Interviewer: The target is a peptidase inhibitor family I36 protein from Actinomadura, possibly just one domain of it: MKSLLSRRVGTSAAVFAFGAAMAAGGATAASAASTPSTISAPSTATSARQDAGTAVAGTGACTTGMVCLWGKPNYDPPLVTRRPPVTRTYWDVGTIGAVSGYNATEQGQILWKSVEGCRSRTGPNVYIRPYTKFSDIRPRLGWRGGFCLTHS

The starting design is a 70-residue minibinder: SKKEIKKMQKELNEVTDEIFNEIDKEIKYLKKNYPGIKEAKERIKELKKLQDKIQDVYIALQYYLQSLLQ

A model of the two together, with the target as the first chain:
């Protein structure tokens, strides 16, 4: 009981300190993000920041024939990839890794932890069957998710 | 400089990985040592909520840094 209470207090304080610093930086970034004409109702076109893929939520936005990947679990924004299935070489997911996704295609796809891994065909990866959803890849690829998409 | 911004993105990845690893260690400790204990389950729930918030901040910071590369 004592160690549980001590861990609760100690862990919370340390994480709060880091969280507060990141939140302050995030708030500053959010202020800057409002500068682009995000008011424009182009619900499909977004600014490069928070909107660099995405107020789009939910797998319903993933039309048949597309592979869609989100940077948070449960298909929550940001949408970090929406493209036809990869058929050659690889696709670099970008700055924010994929944590959830939907392969709405008939082609199997592989999500890799790193671009270096998929280029060398080594390291952690997850095969995503045709027409298969995954709500949280972090237990398999780590908390930042996957950064590279290839064909199977 | 663009080189410095990319270095900051890498350092942000590393620091944030460290924070998540510590939270995961605490969650694993609670699951192993206090299975079925209500207070431990509530603490795990709080820790997972905190991970979600940290991920939101991380995403915002990475997008901000990425915008400086444009």
């Amino acid at each position: 009981m004592k160690s549980l209470l001590s861990r609760r207090v100690g862990t919370s304080a340390a994480v709060f300190a880091f969280g507060a610093a990141m939140a302050a930086g995030g708030a500053t970034a959010a202020s800057a993000a409002s500068t682009p004409s995000t008011i424009s109702a182009p619900s499909t076109a977004t600014s490069a920041r928070q909107d660099a893929g995405t107020a789009v939520a939910g797998t319903g936005a993933c039309t048949t024939g597309m592979v869609c990947l989100w940077g948070k679990p449960n298909y929550d924004p940001p949408l970090v990839t929406r493209r036809p299935p990869v058929t050659r070489t690889y696709w670099d997911v970008g700055t924010i890794g994929a944590v959830s996704g939907y392969n709405a295609t008939e082609q199997g796809q592989i999500l890799w932890k790193s671009v270096e891994g998929c280029r060398s065909r080594t390291g952690p990866n997850v095969y995503i069957r045709p027409y298969t959803k995954f709500s949280d890849i972090r237990p398999r690829l780590g908390w930042r998710g996957g950064f590279c998409l290839t064909h199977s | 400089s663009k080189k410095e911004i990319k270095k900051m993105q890498k350092e942000l990845n590393e620091v944030t990985d460290e924070i998540f690893n510590e939270i995961d260690k605490e969650i694993k400790y609670l699951k192993k040592n206090y299975p079925g204990i209500k207070e431990a389950k509530e603490r795990i729930k709080e820790l997972k909520k905190l991970q979600d918030k940290i991920q939101d901040v991380y995403i915002a910071l990475q997008y901000y840094l990425q915008s400086l590369l444009q």

How does it sit?

Designer: Every structure and binding effect here is predicted by computation, not measured. The binder lies against the target with two helices. On the first, T16, D17 and F20 gather around target W143, and D17 forms a salt bridge with target R144. On the second, Q55 hydrogen-bonds to target R138 and the W143 backbone, Y58 rests against W143 and R144, and D56 pairs with target K72. Binder I59, Q62, Y63 and Q66 cover the target loops around P78, T95 and I96.

Interviewer: Each variant is compared with its parent, the best design so far. Do the binder replacements F20M and L50H favour or disfavour binding?

Designer: They strongly favour predicted binding, and this variant becomes the parent. Binder M20 still lies against target W143, while H50 meets target F16, where leucine had no steady partner. Flexible methionine may fit the tryptophan better, but the pose also shifts, and neither replacement can take the credit alone.

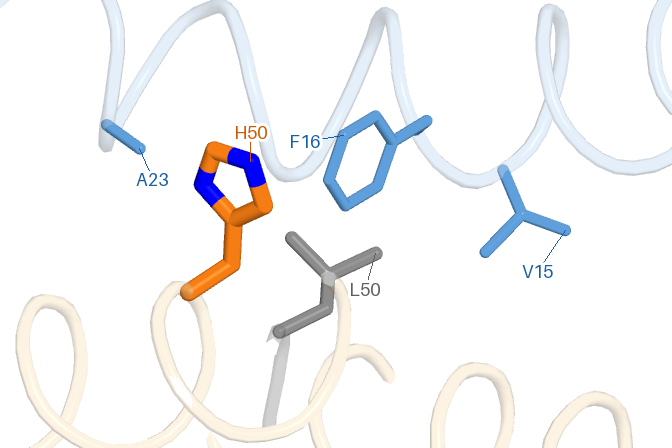
L50H near target V15, F16 and A23, with the old side chain gray, the new one orange and target residues blue. Dashes in these pictures mark polar contacts in a single prediction; only those that persist from model to model count as bonds in the text.

Interviewer: Do L30F, R43I and Q55E bring a gain in affinity?

Designer: No, predicted affinity falls sharply, with no reliable pose. In the parent, binder R43 leans on target F16, and L30 has no steady contact. Glutamate at 55 cannot donate a hydrogen bond as glutamine can, which might matter beside the target's W143 backbone.

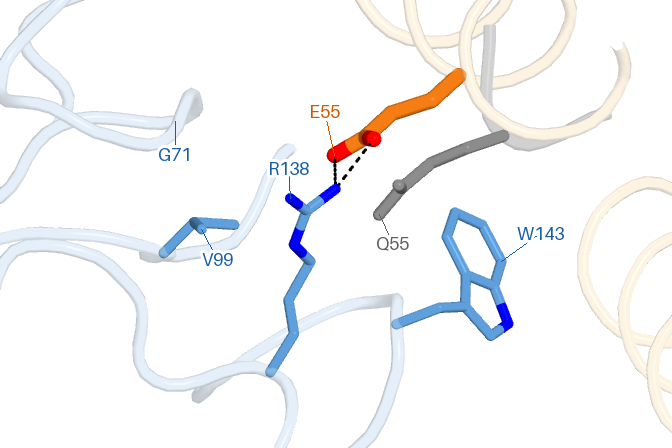
Q55E with target G71, V99, R138 and W143.

Interviewer: Are Q9Y, D17G and Q70M likely to be harmful?

Designer: Yes, likely very harmful. Binder G17 loses the salt bridge to target R144 and only grazes W143, while N13 and Y58 also leave R144. Positions 9 and 70 had little or no contact, so I suspect the glycine, which removes a charge and tends to loosen helices.

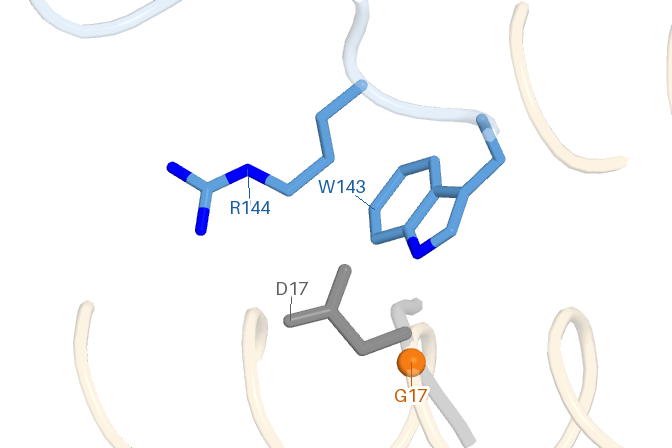
D17G with target W143 and R144.

Interviewer: Do Y29F, Q55K and Y58F leave binding intact?

Designer: No, modelled binding is badly impaired. Binder K55 bonds to the backbone of target G71, giving up the bonds to R138 and W143, and its positive charge may sit poorly near that arginine. Binder F58 trades target R144 for I96, and Q66 loses its bond to target T95. Position 29 stays out of contact.

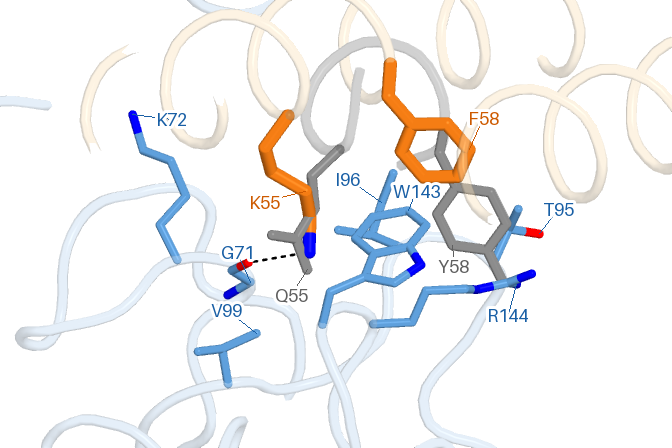
Q55K and Y58F with target G71, I96, W143 and R144.

Interviewer: What's the binding outcome of L30K and Q66R?

Designer: No meaningful shift is predicted, so the parent stays. Binder R66 only brushes target T95, where glutamine made a hydrogen bond, and position 30 has no steady partner either way. That bond appears dispensable here.

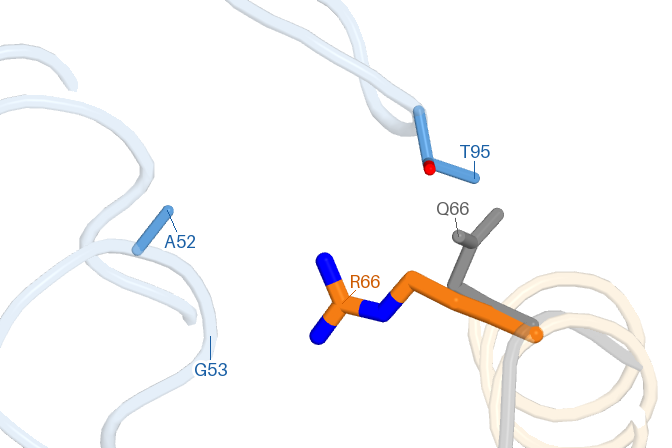
Q66R near target A52, G53 and T95, with the old binder laid onto the new pose.

Interviewer: Do D17E and D56Q help or hinder?

Designer: They greatly hinder predicted binding, leaving no trustworthy pose. Both alter salt bridges, binder D17 with target R144 and binder D56 with target K72. Glutamate keeps the charge but reaches further, while glutamine drops it. Either could be responsible.

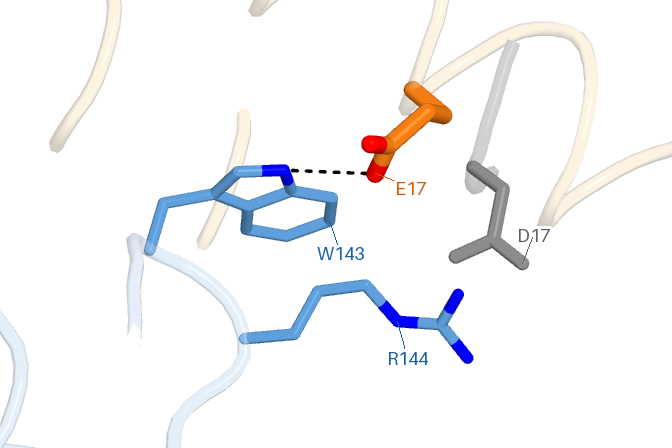
D17E with target W143 and R144.

Interviewer: Does affinity rise with H50L, Q55M and Y63I?

Designer: No, computed affinity is about the same, and the parent is kept. Binder L50 loses target F16, but I63 still covers target P78 and I96. Binder M55 exchanges hydrogen bonds for packing against target V99 and R138, and V57 picks up target F18. New nonpolar contacts may offset the losses.

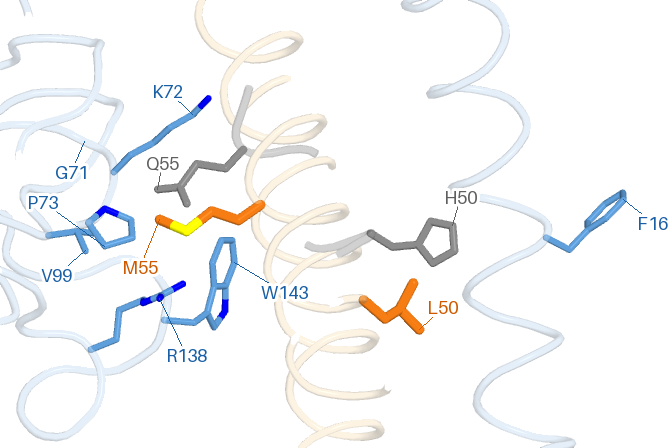
Q55M and H50L with target F16, V99, R138 and W143.

Interviewer: Would E39Q and S67D do any harm?

Designer: No, they are likely neutral, and neither is carried forward. Binder position 39 loses a glancing contact with target M1, and 67 has no steady contact before or after. Charge changes at such peripheral positions seem to matter little.

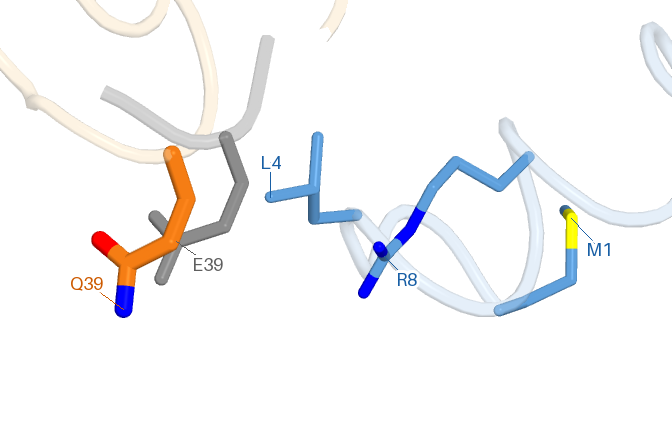
E39Q with target M1, L4 and R8.

Interviewer: Does binding hold up with Q9D and Y58L?

Designer: No, it is predicted to suffer severely, and the pose becomes uncertain. Binder Q9 only skimmed target T95, whereas Y58 lay against W143 and R144. Leucine lacks the flat ring that suits tryptophan and arginine, making it the likelier cause.

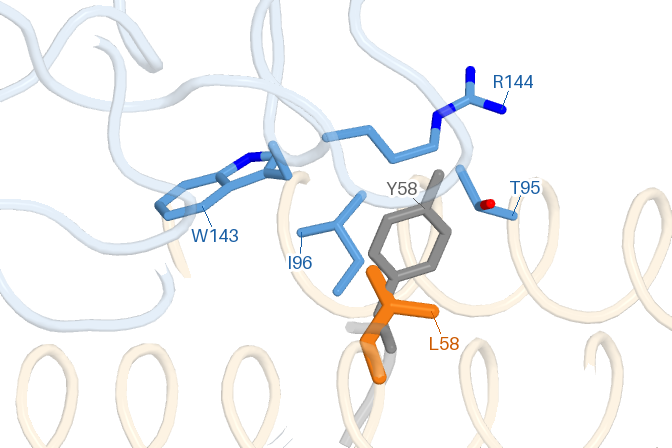
Y58L with target T95, I96, W143 and R144.

Interviewer: What comes of Y29K, Y34V and Q62D?

Designer: A large predicted reduction. Binder D62 keeps target I96 but loses T95, perhaps because it is shorter and charged. Position 34 loses a faint touch on target L4, and 29 still has no partner. Binder N13 and Y58 gain hydrogen bonds to target R144, though Y58 stops packing there, so extra bonds do not guarantee a better design.

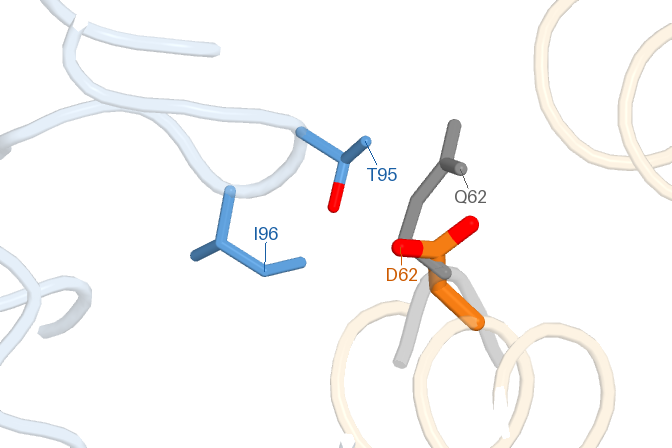
Q62D with target T95 and I96.

Interviewer: Do M20F and Y63F favour or disfavour binding?

Designer: They strongly disfavour it in the prediction. Binder F20 still meets target W143, while F63 keeps target P78 but loses I96. This fits a preference for methionine at 20, although the missing hydroxyl at 63 could equally contribute.

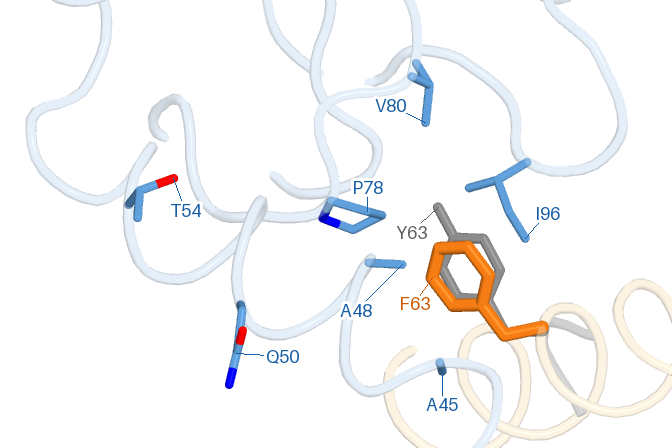
Y63F with target Q50, P78, V80 and I96.

Interviewer: Are D17N and E22R gain-of-affinity replacements?

Designer: No, expected affinity drops steeply, and no dependable pose emerges. Asparagine keeps the size of binder D17 but cannot form its salt bridge with target R144. The other replacement reverses the charge of binder E22, which rested on target V15, so the cause is not isolated.

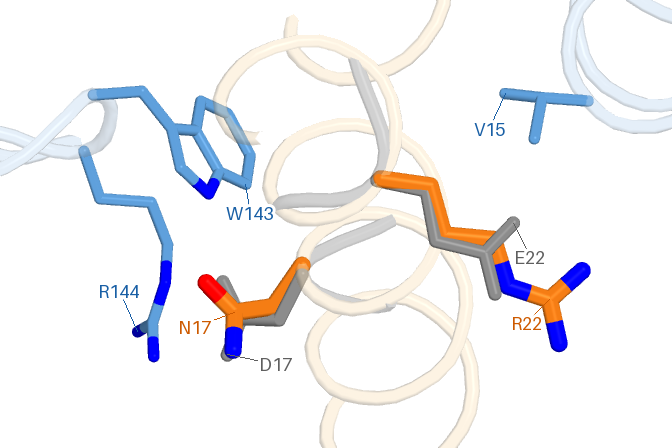
D17N and E22R near target V15, W143 and R144, with the variant laid onto the parent's pose.

Interviewer: Are T16F, I54L and A60S likely to hurt binding?

Designer: No, they are likely beneficial, and this variant is the new parent. Binder F16 spans target W143 and R144, where threonine reached only W143. Binder L54 gains target M22, while S60 has no steady contact. As the pose shifts, binder D17 leaves W143 to lie against R144, and binder N21 and D24 take up W143. The broader coverage plausibly helps, but the replacements share the result.

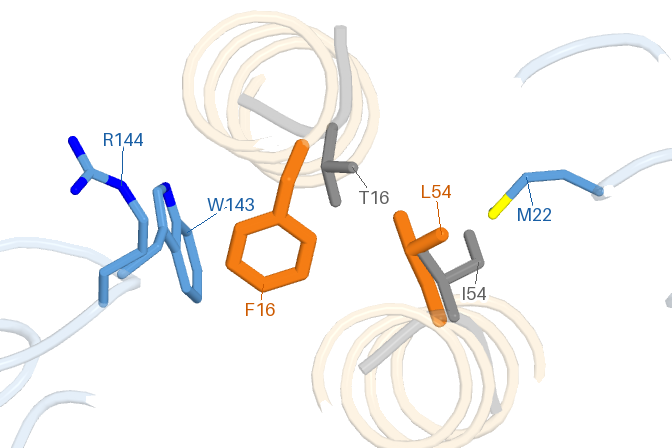
T16F and I54L with target M22, W143 and R144, with the old binder laid onto the new pose.

Interviewer: Is binding preserved with Y58D and Y63W?

Designer: No, the predicted loss is large, with no convincing pose. In this parent, binder Y58 rests on target R144, and Y63 on target Q50, P78 and I96. Aspartate removes one ring, and tryptophan may be too bulky in place of the other.

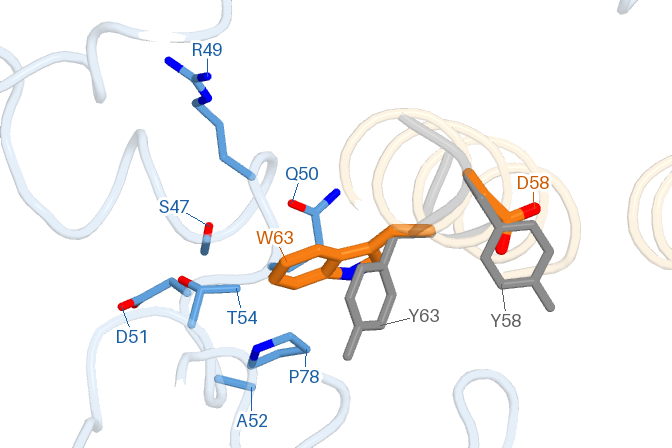
Y63W and Y58D with target Q50, D51 and P78, with the variant laid onto the parent's pose.

Interviewer: What's the outcome of N13D, Q55S and Y63I?

Designer: A steep reduction in modelled binding. Binder D13 gains a salt bridge to target R144, but S55 keeps only its bond to R138, and I63 keeps only P78. Binder N21 and D24 leave target W143, and the D56 bridge to target K72 breaks. The new charge pair apparently cannot make up for this.

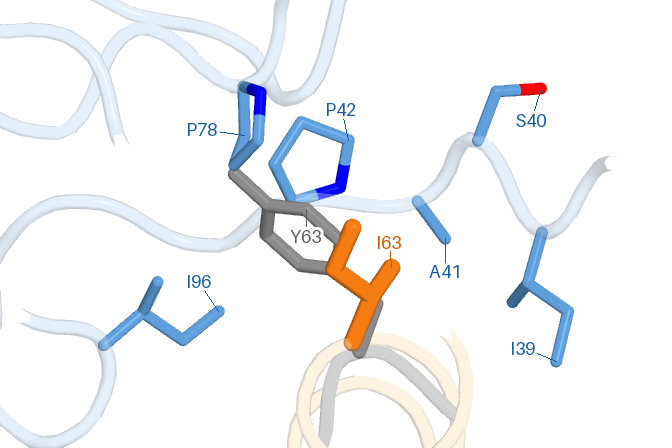
Y63I with target I39, P78 and I96, with the old binder laid onto the new pose.

Interviewer: Do V57I and Y63F work for or against binding?

Designer: Against it, by a clear but smaller predicted margin. Binder I57 loses a light touch on target M22, and F63 holds target P78 and I96 but loses Q50. Tyrosine's hydroxyl may suit that polar neighbour. Contacts are also gained elsewhere, so the explanation is incomplete.

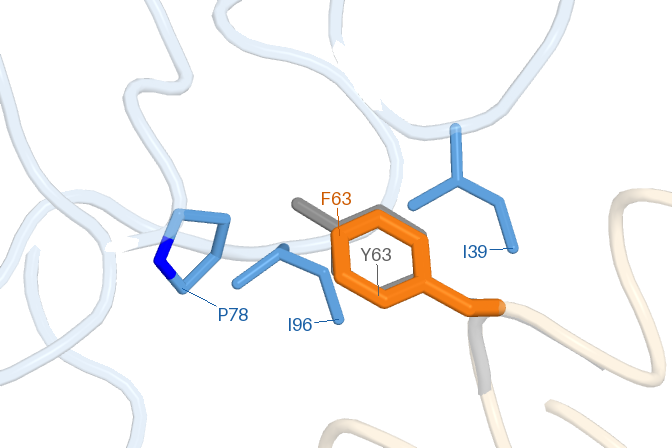
Y63F with target I39, P78 and I96, with the old binder laid onto the new pose.

Interviewer: Do V57D and L61S improve affinity?

Designer: No, predicted affinity is much lower. Binder V57 only grazed target M22 and L61 had no steady partner, so direct contacts explain little. The pose shifts, and binder D24 replaces N21 in bonding to target W143. Polar side chains may disturb a hydrophobic face of the helix.

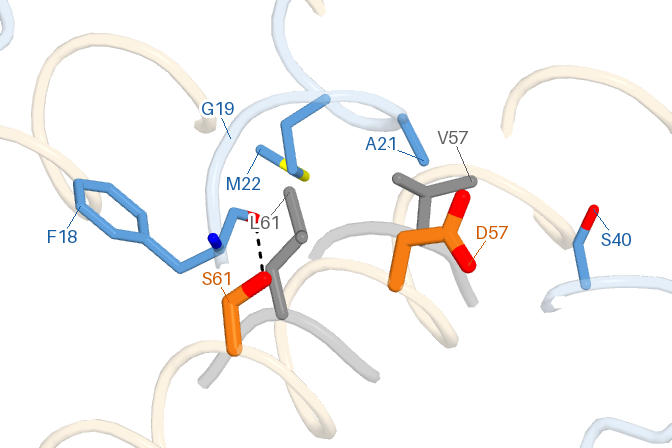
L61S and V57D with target F18, A21 and M22.

Interviewer: Are K7A, M20A and Y63I likely to be damaging?

Designer: Yes, likely severely so. Position 7 has no steady contact. Binder A20 still touches target W143, but N21 and D24 leave it, and binder F16 loses target R144. Binder I63 keeps only target P78. Smaller side chains may loosen both patches, despite a new salt bridge from binder D52 to target R138.

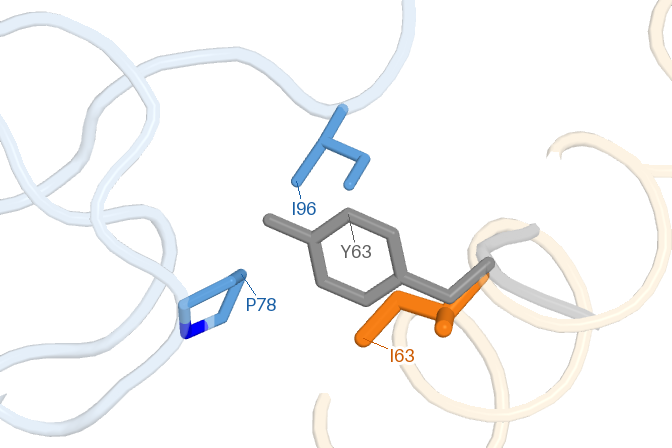
Y63I with target P78 and I96, with the old binder laid onto the new pose.

Interviewer: Which design comes out best overall?

Designer: The one carrying T16F, F20M, L50H, I54L and A60S, which is predicted to bind far better than the start and has a confidently modelled interface: SKKEIKKMQKELNEVFDEIMNEIDKEIKYLKKNYPGIKEAKERIKELKKHQDKLQDVYISLQYYLQSLLQ

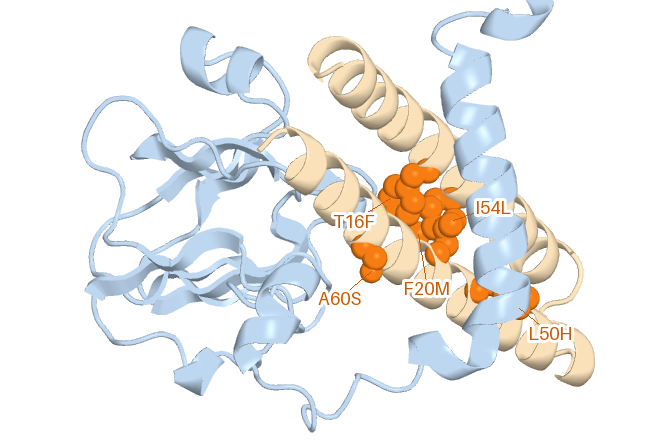
The whole final complex, with the target pale blue, the binder pale orange and side chains that differ from the start as orange spheres.

Interviewer: What does this target want from a binder?

Designer: The predictions favour surrounding target W143 and R144 with aromatic rings at binder 16 and 58, methionine at 20 and aspartate at 17, supported by N13, N21 and D24. Every variant replacing D17 or Y58 fares much worse, even with similar side chains, though always alongside other replacements.

At binder 55 they favour glutamine, bonding to target R138 and the W143 backbone. Methionine is tolerated in one combination, whereas charged or short residues appear only in poorer variants. They also favour keeping binder D56 opposite target K72, L54 against target M22, and I59, Q62 and Y63 over the target's P78 and I96 patch. Tyrosine is the safest choice at 63, since isoleucine is tolerated only when contact with I96 survives.

Binder positions 39, 66 and 67 look more forgiving. The predictions argue against shrinking 20, putting aspartate at 62, making 57 and 61 polar together, or adding a salt bridge at the expense of packing around target W143.